User: What is the target, and where does the binder sit?

Advisor: It is a TIGR04141 family protein from Gammaproteobacteria, possibly just one domain. The site is a mostly helical surface bordered by loops.

User: Here are the sequences.

Target: MGRINSSLANIGVSELQFPGVYVWQEGEKAKIEAEGDYNIRASQMHGYHLLDKRLIKSNKSTSSVELCDLLSTEKQFIHVKHRKGGSAGLSHLFAQGSVAAEILLGDREFRKSARKVLGTFSNVAREIIPLDNFRSAEYEVVFLILGDDAASVKSNLPFFSKVNLVRAYDSLSQRGYSVKISAAAKVERP

Starting 65-residue minibinder: METKKEKRERFLRVAREKAEELNKRGKLSDAGLYLELSKEFPNFDKEERLEIVAEVMEEEYRKNQ

Modelled complex:
């Protein structure tokens, strides 16, 4: 058993129940629900706050960062990526989750900006992220893979993606975050 | 004019140099590198920036294994 597989075993699968990603036929062409459409639907079905494409400004940079795709009221930062995007997409997924969580922890002005965005949903949503006394141990980063199965999602990762997941786990857990992976299986569109 | 491939390779080279500098200061991290690259290349595509960060940080991780 390789060292990567041993390290991978330390990374739990999320207990969150995610809806499946829709598949259907258009003539002879197989189709799968786009990430953006999935994020919207999941936010409506499970009450997650939709943050996909919402950029939050870091005061340490001229650039903006997405906090996550979906934020639960249970302090879970959910990052979503299609499995079909391959190793490049998965590398982006894990890097985005690592960058966002680290900046959130270390940058008070970033937390202030994140709170403004969450406040557009409700006062309750804003308070998911306190401005001061942010405690990373209360939060979980969840990497959600669309079009894979939760029981085998870790073993199905390409080799370099396994390395990147383990690296992201080590970095995030060192900073006090819990880290989970999961998958949304393909289901026929109603 | 620089090709897309040549631009990416130049960005990778700069990212590796920044990672080495941050590592010497004990400050290397995904966010640290991302923010340094954002300062150096403010108009570079955000998605490609994250992919470069992932590639360089994976290289650094493997050096220490």
């Amino acid at each position: 058993m390789g060292r990567i597989n041993s390290s991978l075993a330390n990374i739990g699968v999320s207990e969150l129940q995610f809806p499946g990603v829709y598949v259907w036929q258009e003539g002879e062409k197989a189709k799968i629900e786009a990430e953006g459409d999935y994020n919207i639907r999941a936010s409506q079905m499970h009450g997650y706050h939709l943050l996909d494409k919402r950029l939050i400004k870091s005061n340490k940079s001229t650039s903006s960062v997405e906090l996550c795709d979906l934020l639960s009221t249970e302090k879970q930062f959910i990052h979503v990526k299609h499995r079909k995007g391959g190793s490049a997409g998965l590398s982006h997924l894990f890097a985005q989750g690592s960058v966002a969580a680290e900046i959130l922890l270390g940058d008070r002005e970033f937390r202030k900006s994140a709170r403004k965005v969450l406040g557009t949903f409700s006062n309750v949503a804003r308070e998911i992220i306190p401005l001061d006394n942010f405690r990373s141990a209360e939060y979980e980063v969840v990497f959600l893979i669309l079009g894979d199965d939760a029981a085998s999602v870790k073993s199905n990762l390409p080799f370099f993606s396994k390395v990147n997941l383990v690296r992201a786990y080590d970095s995030l857990s060192q900073r006090g975050y819990s880290v989970k992976i999961s998958a949304a299986a393909k289901v026929e569109r109603p | 004019m620089e090709t897309k491939k040549e631009k990416r390779e130049r960005f990778l080279r700069v990212a590796r140099e920044k990672a080495e500098e941050l590592n010497k200061r004990g400050k290397l991290s995904d966010a640290g590198l991302y923010l340094e690259l954002s300062k150096e290349f403010p108009n570079f595509d955000k998605e490609e920036r994250l992919e470069i960060v992932a590639e360089v940080m994976e290289e650094e991780y493997r050096k220490n294994q």

How are replacements in the binder judged?

Advisor: Each trial is compared with the parent, the best design so far. All structures and binding changes are computed predictions, not measurements.

User: Do L35H and E58R weaken the interaction?

Advisor: No, it is predicted to tighten, and this becomes the parent. On binder helix 2, H35 leaves target I103 to pack on target K60 and S61, hydrogen-bonding to K60's backbone. On helix 3, R58 keeps glutamate's packing on target V163 and N164, reaches F160 and hydrogen-bonds to N164. Either replacement could be responsible.

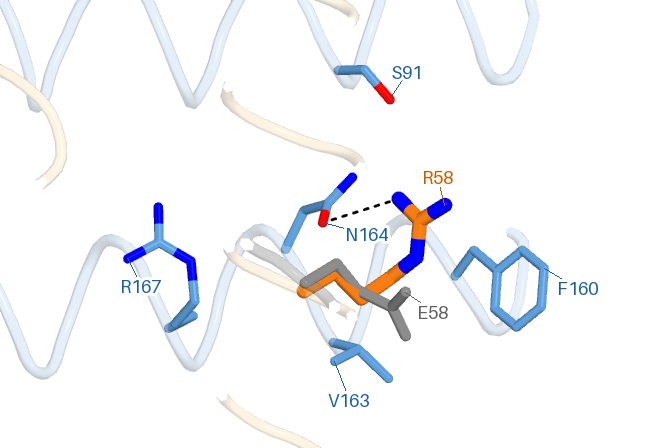
E58R near target F160, V163 and N164, with old side chains gray, new ones orange and target residues blue. Each close-up shows one of several predicted models, with close polar atoms joined by dashes; the discussion ignores those that don't recur across predictions.

User: What is the expected outcome of S29N with L50K?

Advisor: Probably greatly diminished binding, with no reliable pose. The parent's loop residue S29 hydrogen-bonds to target E102, while L50, on helix 3, packs against target H92, A95, Q96 and V99. Burying a charge there may be costly, though S29N could also contribute.

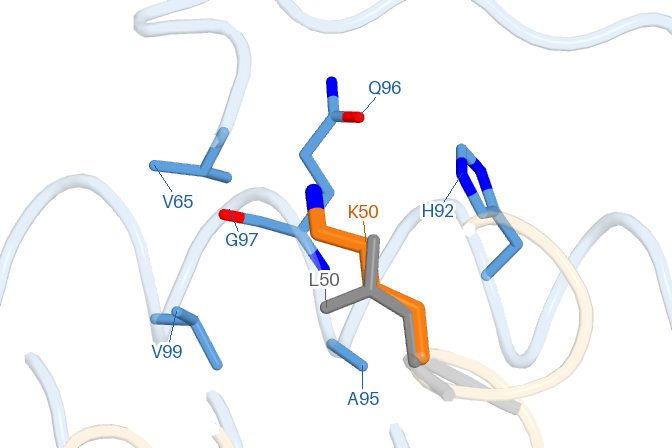
L50K overlaid on the parent's pose, near target H92, A95, Q96 and V99.

User: Do A31G, R49Y and N64R weaken or strengthen binding?

Advisor: They weaken predicted binding sharply, leaving the pose uncertain. In the parent, A31 nestles against target E102 and I103, R49 hydrogen-bonds to target S63, and N64 has no lasting contact. Glycine may cost packing and loosen helix 2, while tyrosine may miss arginine's bond.

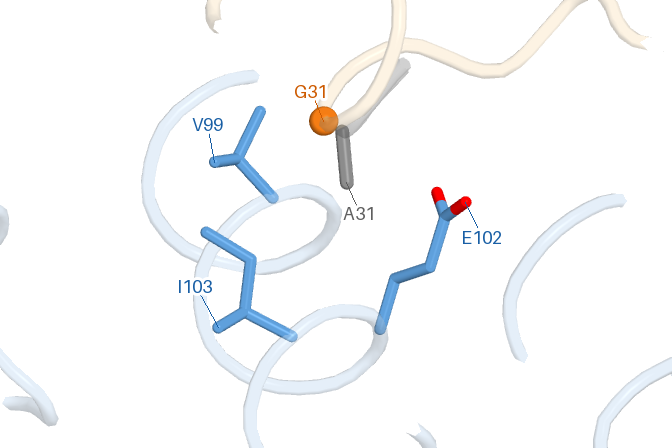
A31G overlaid on the parent's pose, beside target V99, E102 and I103.

User: What verdict would you give A31I, R58Y and Y61D?

Advisor: Very unfavourable; predicted binding plunges and no dependable pose emerges. Isoleucine may crowd A31's spot, and tyrosine may lose R58's bond to target N164. The parent's Y61 packs on target V166 and R167 and hydrogen-bonds to D170, which aspartate could repel.

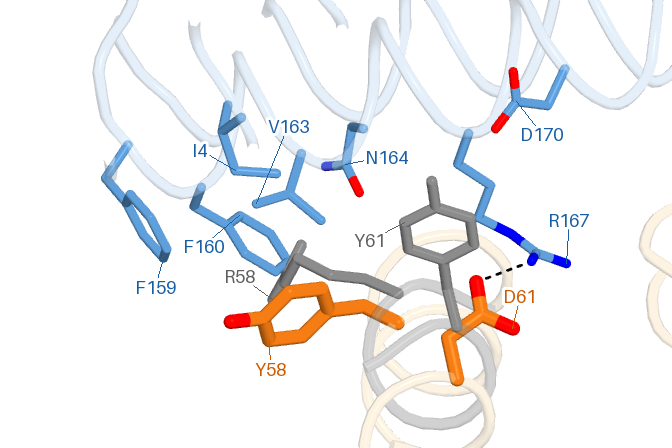
R58Y and Y61D near target F160, N164, R167 and D170.

User: Does the H35L, L50E, R58E variant lose affinity?

Advisor: Yes, much predicted affinity is lost, along with any clear pose. Two replacements restore starting residues, so this is the starting design plus L50E. That suggests a charge is poorly suited to leucine's place against target A95 and V99.

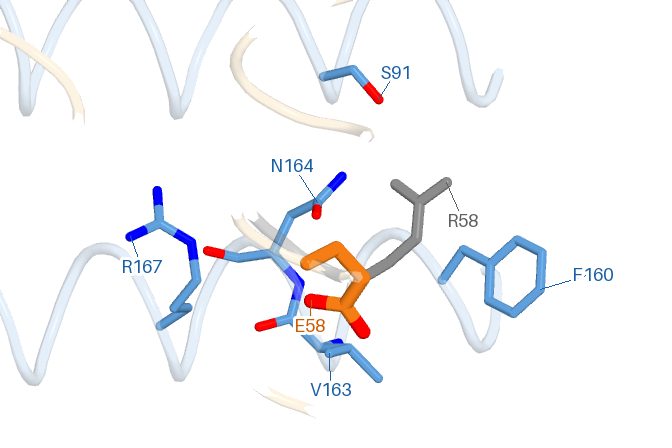
R58E overlaid on the parent's pose, near target F160, V163 and N164.

User: True or false: with E47D, E51K and R62L, the binder no longer binds as well as the parent.

Advisor: False; it is predicted to bind better and becomes the parent. All three lie on helix 3. The shorter D47 adds a hydrogen bond to target H92, where glutamate only packed. K51 still packs on target A88 and H92, and L62 on V163, plausibly a better partner for leucine than for arginine. No single replacement can be credited.

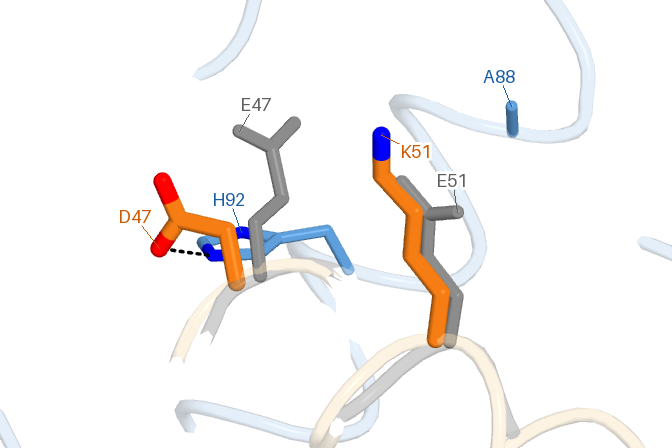
E51K and E47D beside target A88 and H92.

User: Do A31K, Y34H and A54Q weaken the interaction?

Advisor: Yes, severely in the prediction, with no trustworthy pose. Both alanines sit against the target, A31 at E102 and I103 and A54 at S91, so longer side chains may not fit. Histidine may also fall short of Y34's packing on target V99 and its bond to S64's backbone.

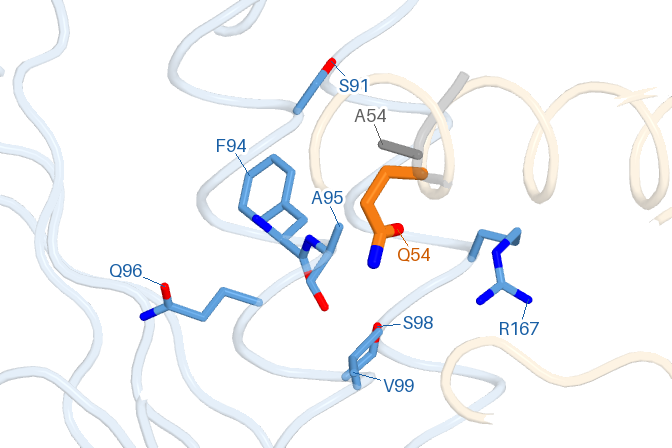
A54Q overlaid on the parent's pose, near target S91 and A95.

User: What is the expected outcome of L50I, K51D and R58G?

Advisor: Probably unchanged binding, so the parent stays. I50 preserves leucine's contacts. D51 trades packing for a hydrogen bond to target H92, while binder D47 loses its own. G58 only grazes the surface arginine covered, but new contacts, including a salt bridge from binder K46 to target E66, may compensate.

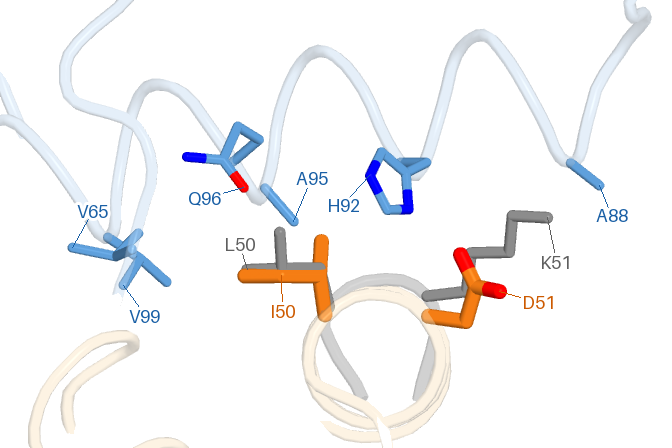
L50I and K51D near target A88, H92, A95 and V99.

User: Do L50I and R58G alone weaken or strengthen binding?

Advisor: Neither; predicted binding is steady, so K51D apparently matters little. Isoleucine again fills leucine's place. Arginine's packing fades, while binder L62 reaches target F160 and the K46 salt bridge reappears. R58 seems dispensable here.

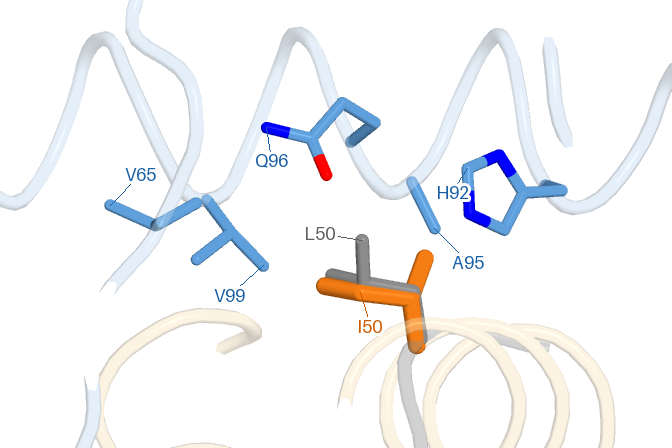
L50I against target H92, A95, Q96 and V99.

User: What is your verdict on K39Y, D47L and M57T?

Advisor: Strongly unfavourable; predicted binding goes down. Y39 brushes target T62, where lysine had no stable contact. L47 packs on target H92 without aspartate's hydrogen bond, and T57 swaps methionine's packing on target R167 for a hydrogen bond. Binder D30 also loses contacts with target S98 and E102. These shifts don't clearly explain so large a drop.

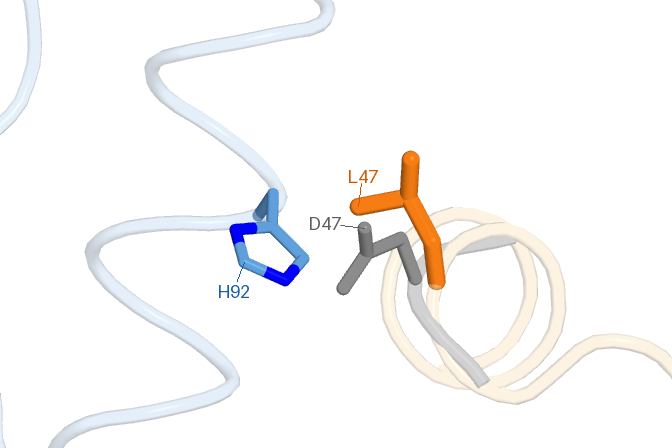
D47L beside target H92.

User: Does the D30T, R58W variant lose affinity?

Advisor: Yes, predicted affinity falls steeply and the pose is unresolved. The parent's D30, on helix 2, hydrogen-bonds to target S98 and forms a salt bridge with R167, which neutral threonine cannot. Tryptophan may also be too bulky for R58's place by target F160 and N164.

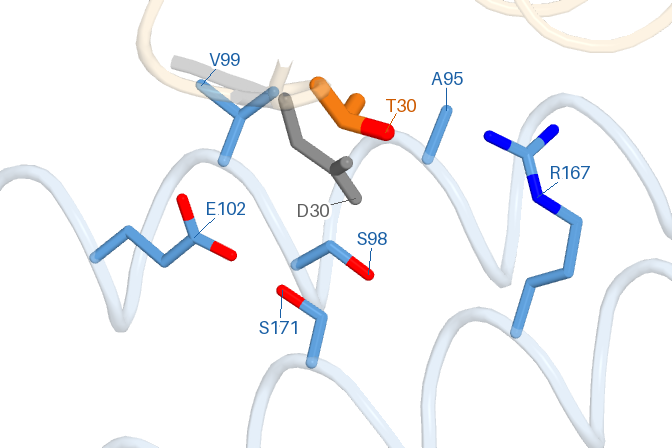
D30T near target S98, E102 and R167.

User: True or false: with K51Q and A54G, the binder no longer binds as well as the parent.

Advisor: False; it is expected to bind about as well, and the parent stays. Q51 keeps target A88, lets go of H92 and gains a backbone hydrogen bond with S91. G54 only skims target S91, where alanine packed, suggesting that smallness matters more than the methyl group.

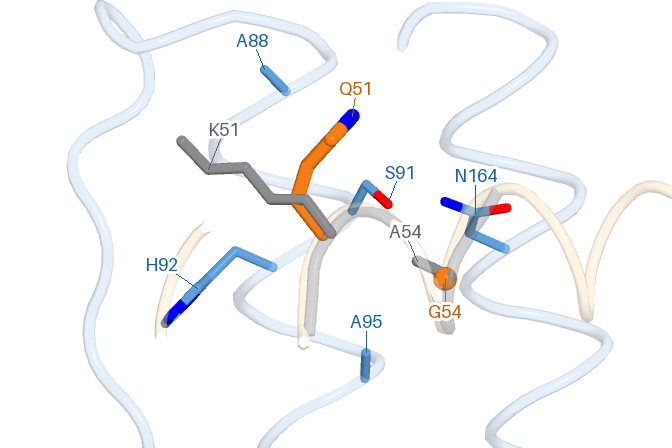
K51Q and A54G near target A88, S91 and H92.

User: Do A31D and K39P weaken the interaction?

Advisor: Yes, greatly in the prediction, with no credible pose. Aspartate would put a negative charge where alanine touches target E102. K39 has no persistent target contact, but proline could disrupt helix 2, so either may be to blame.

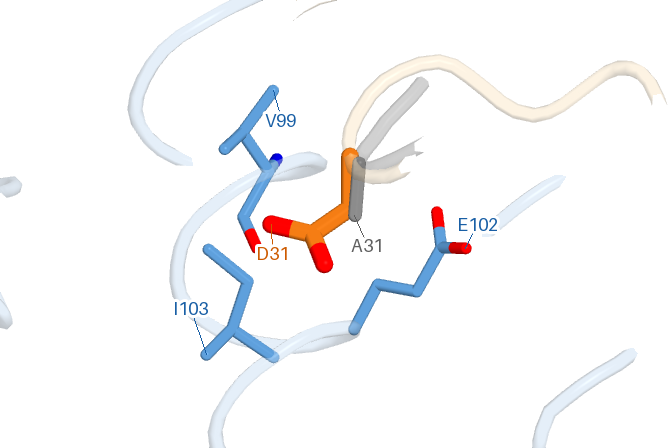
A31D overlaid on the parent's pose, beside target E102 and I103.

User: What is the expected outcome of L50S, V53I and L62A?

Advisor: Probably much diminished binding, without a settled pose. Serine would likely underfill L50's place against target A95 and V99, and alanine would offer target V163 less than L62 does. The parent's V53 only grazes target V99, so isoleucine's role is unclear.

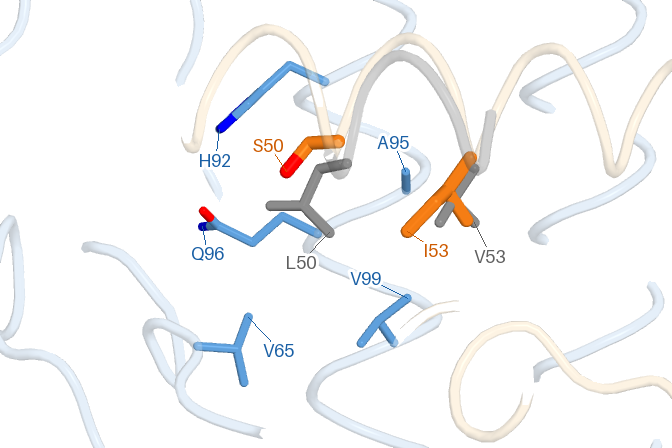
L50S and V53I overlaid on the parent's pose, near target A95 and V99.

User: Do K46R, L50R and A54F weaken or strengthen binding?

Advisor: They weaken predicted binding drastically, and no convincing pose remains. Arginine is a mild change for K46, which packs on target L55. Likelier causes are the charge replacing L50 and a large ring where A54 meets target S91.

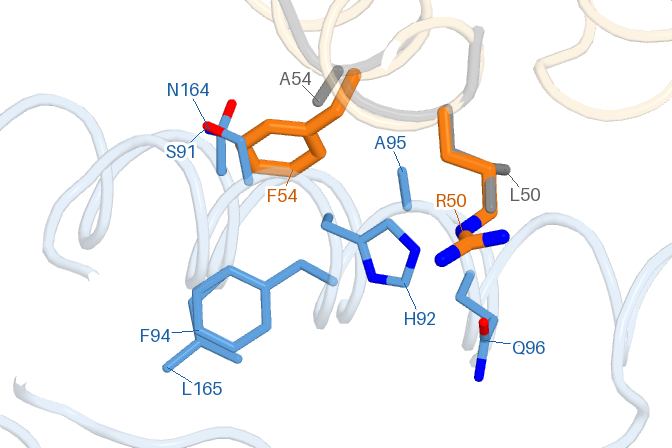
L50R and A54F overlaid on the parent's pose, near target S91, H92 and A95.

User: What verdict would you give K46P, L50I and K51D?

Advisor: Neutral; predicted binding is flat. P46 gives up target L55 and just brushes S64. I50 keeps leucine's packing, D51 takes over D47's hydrogen bond to target H92, and A54 gains a backbone bond with target N164, perhaps offsetting the loss.

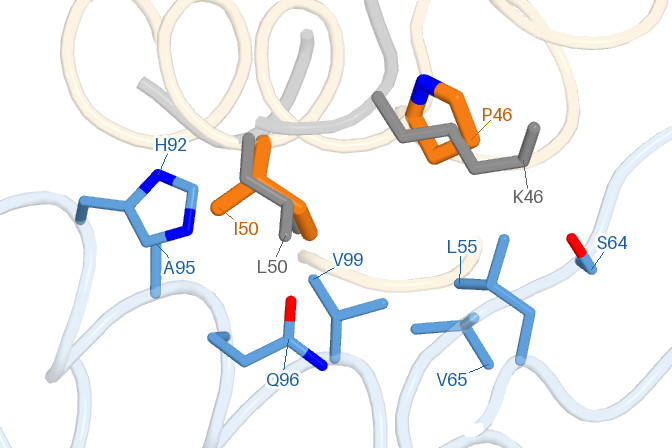
L50I and K46P near target L55, S64, H92 and V99.

User: Which design is best overall?

Advisor: The standing parent, carrying L35H, E47D, E51K, E58R and R62L. It is predicted to bind far better than the start, with a confidently modelled interface.

Final sequence: METKKEKRERFLRVAREKAEELNKRGKLSDAGLYHELSKEFPNFDKDERLKIVAEVMREEYLKNQ

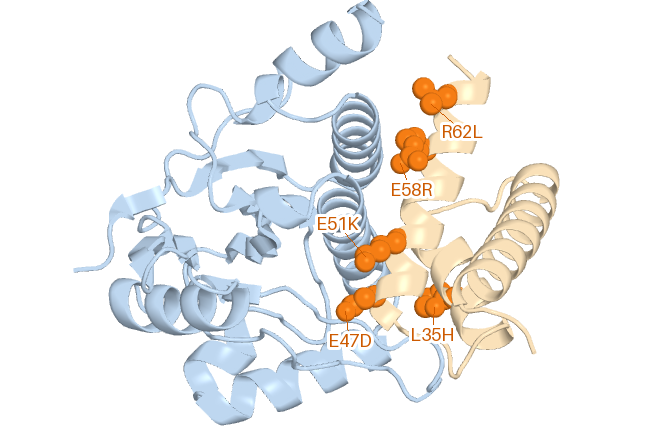
The final complex, with the target pale blue, the binder pale orange and side chains differing from the start as orange spheres.

User: What does this target want from a binder?

Advisor: The predictions favor leucine or isoleucine at binder position 50, against target H92, A95, Q96 and V99, with alanine at 31 and alanine or glycine at 54. They favor keeping binder D30 paired with target R167, Y34 against the S64 loop, Y61 bonded to D170, and a hydrogen-bond partner for H92. Binder H35 and L62 belong to improving combinations, while 46 and 51 tolerate change and 58 accepts arginine or glycine.

Avoid charge or serine at 50, replacing A31, and bulk at 54 or 58. Because replacements came in groups, these preferences remain inferences.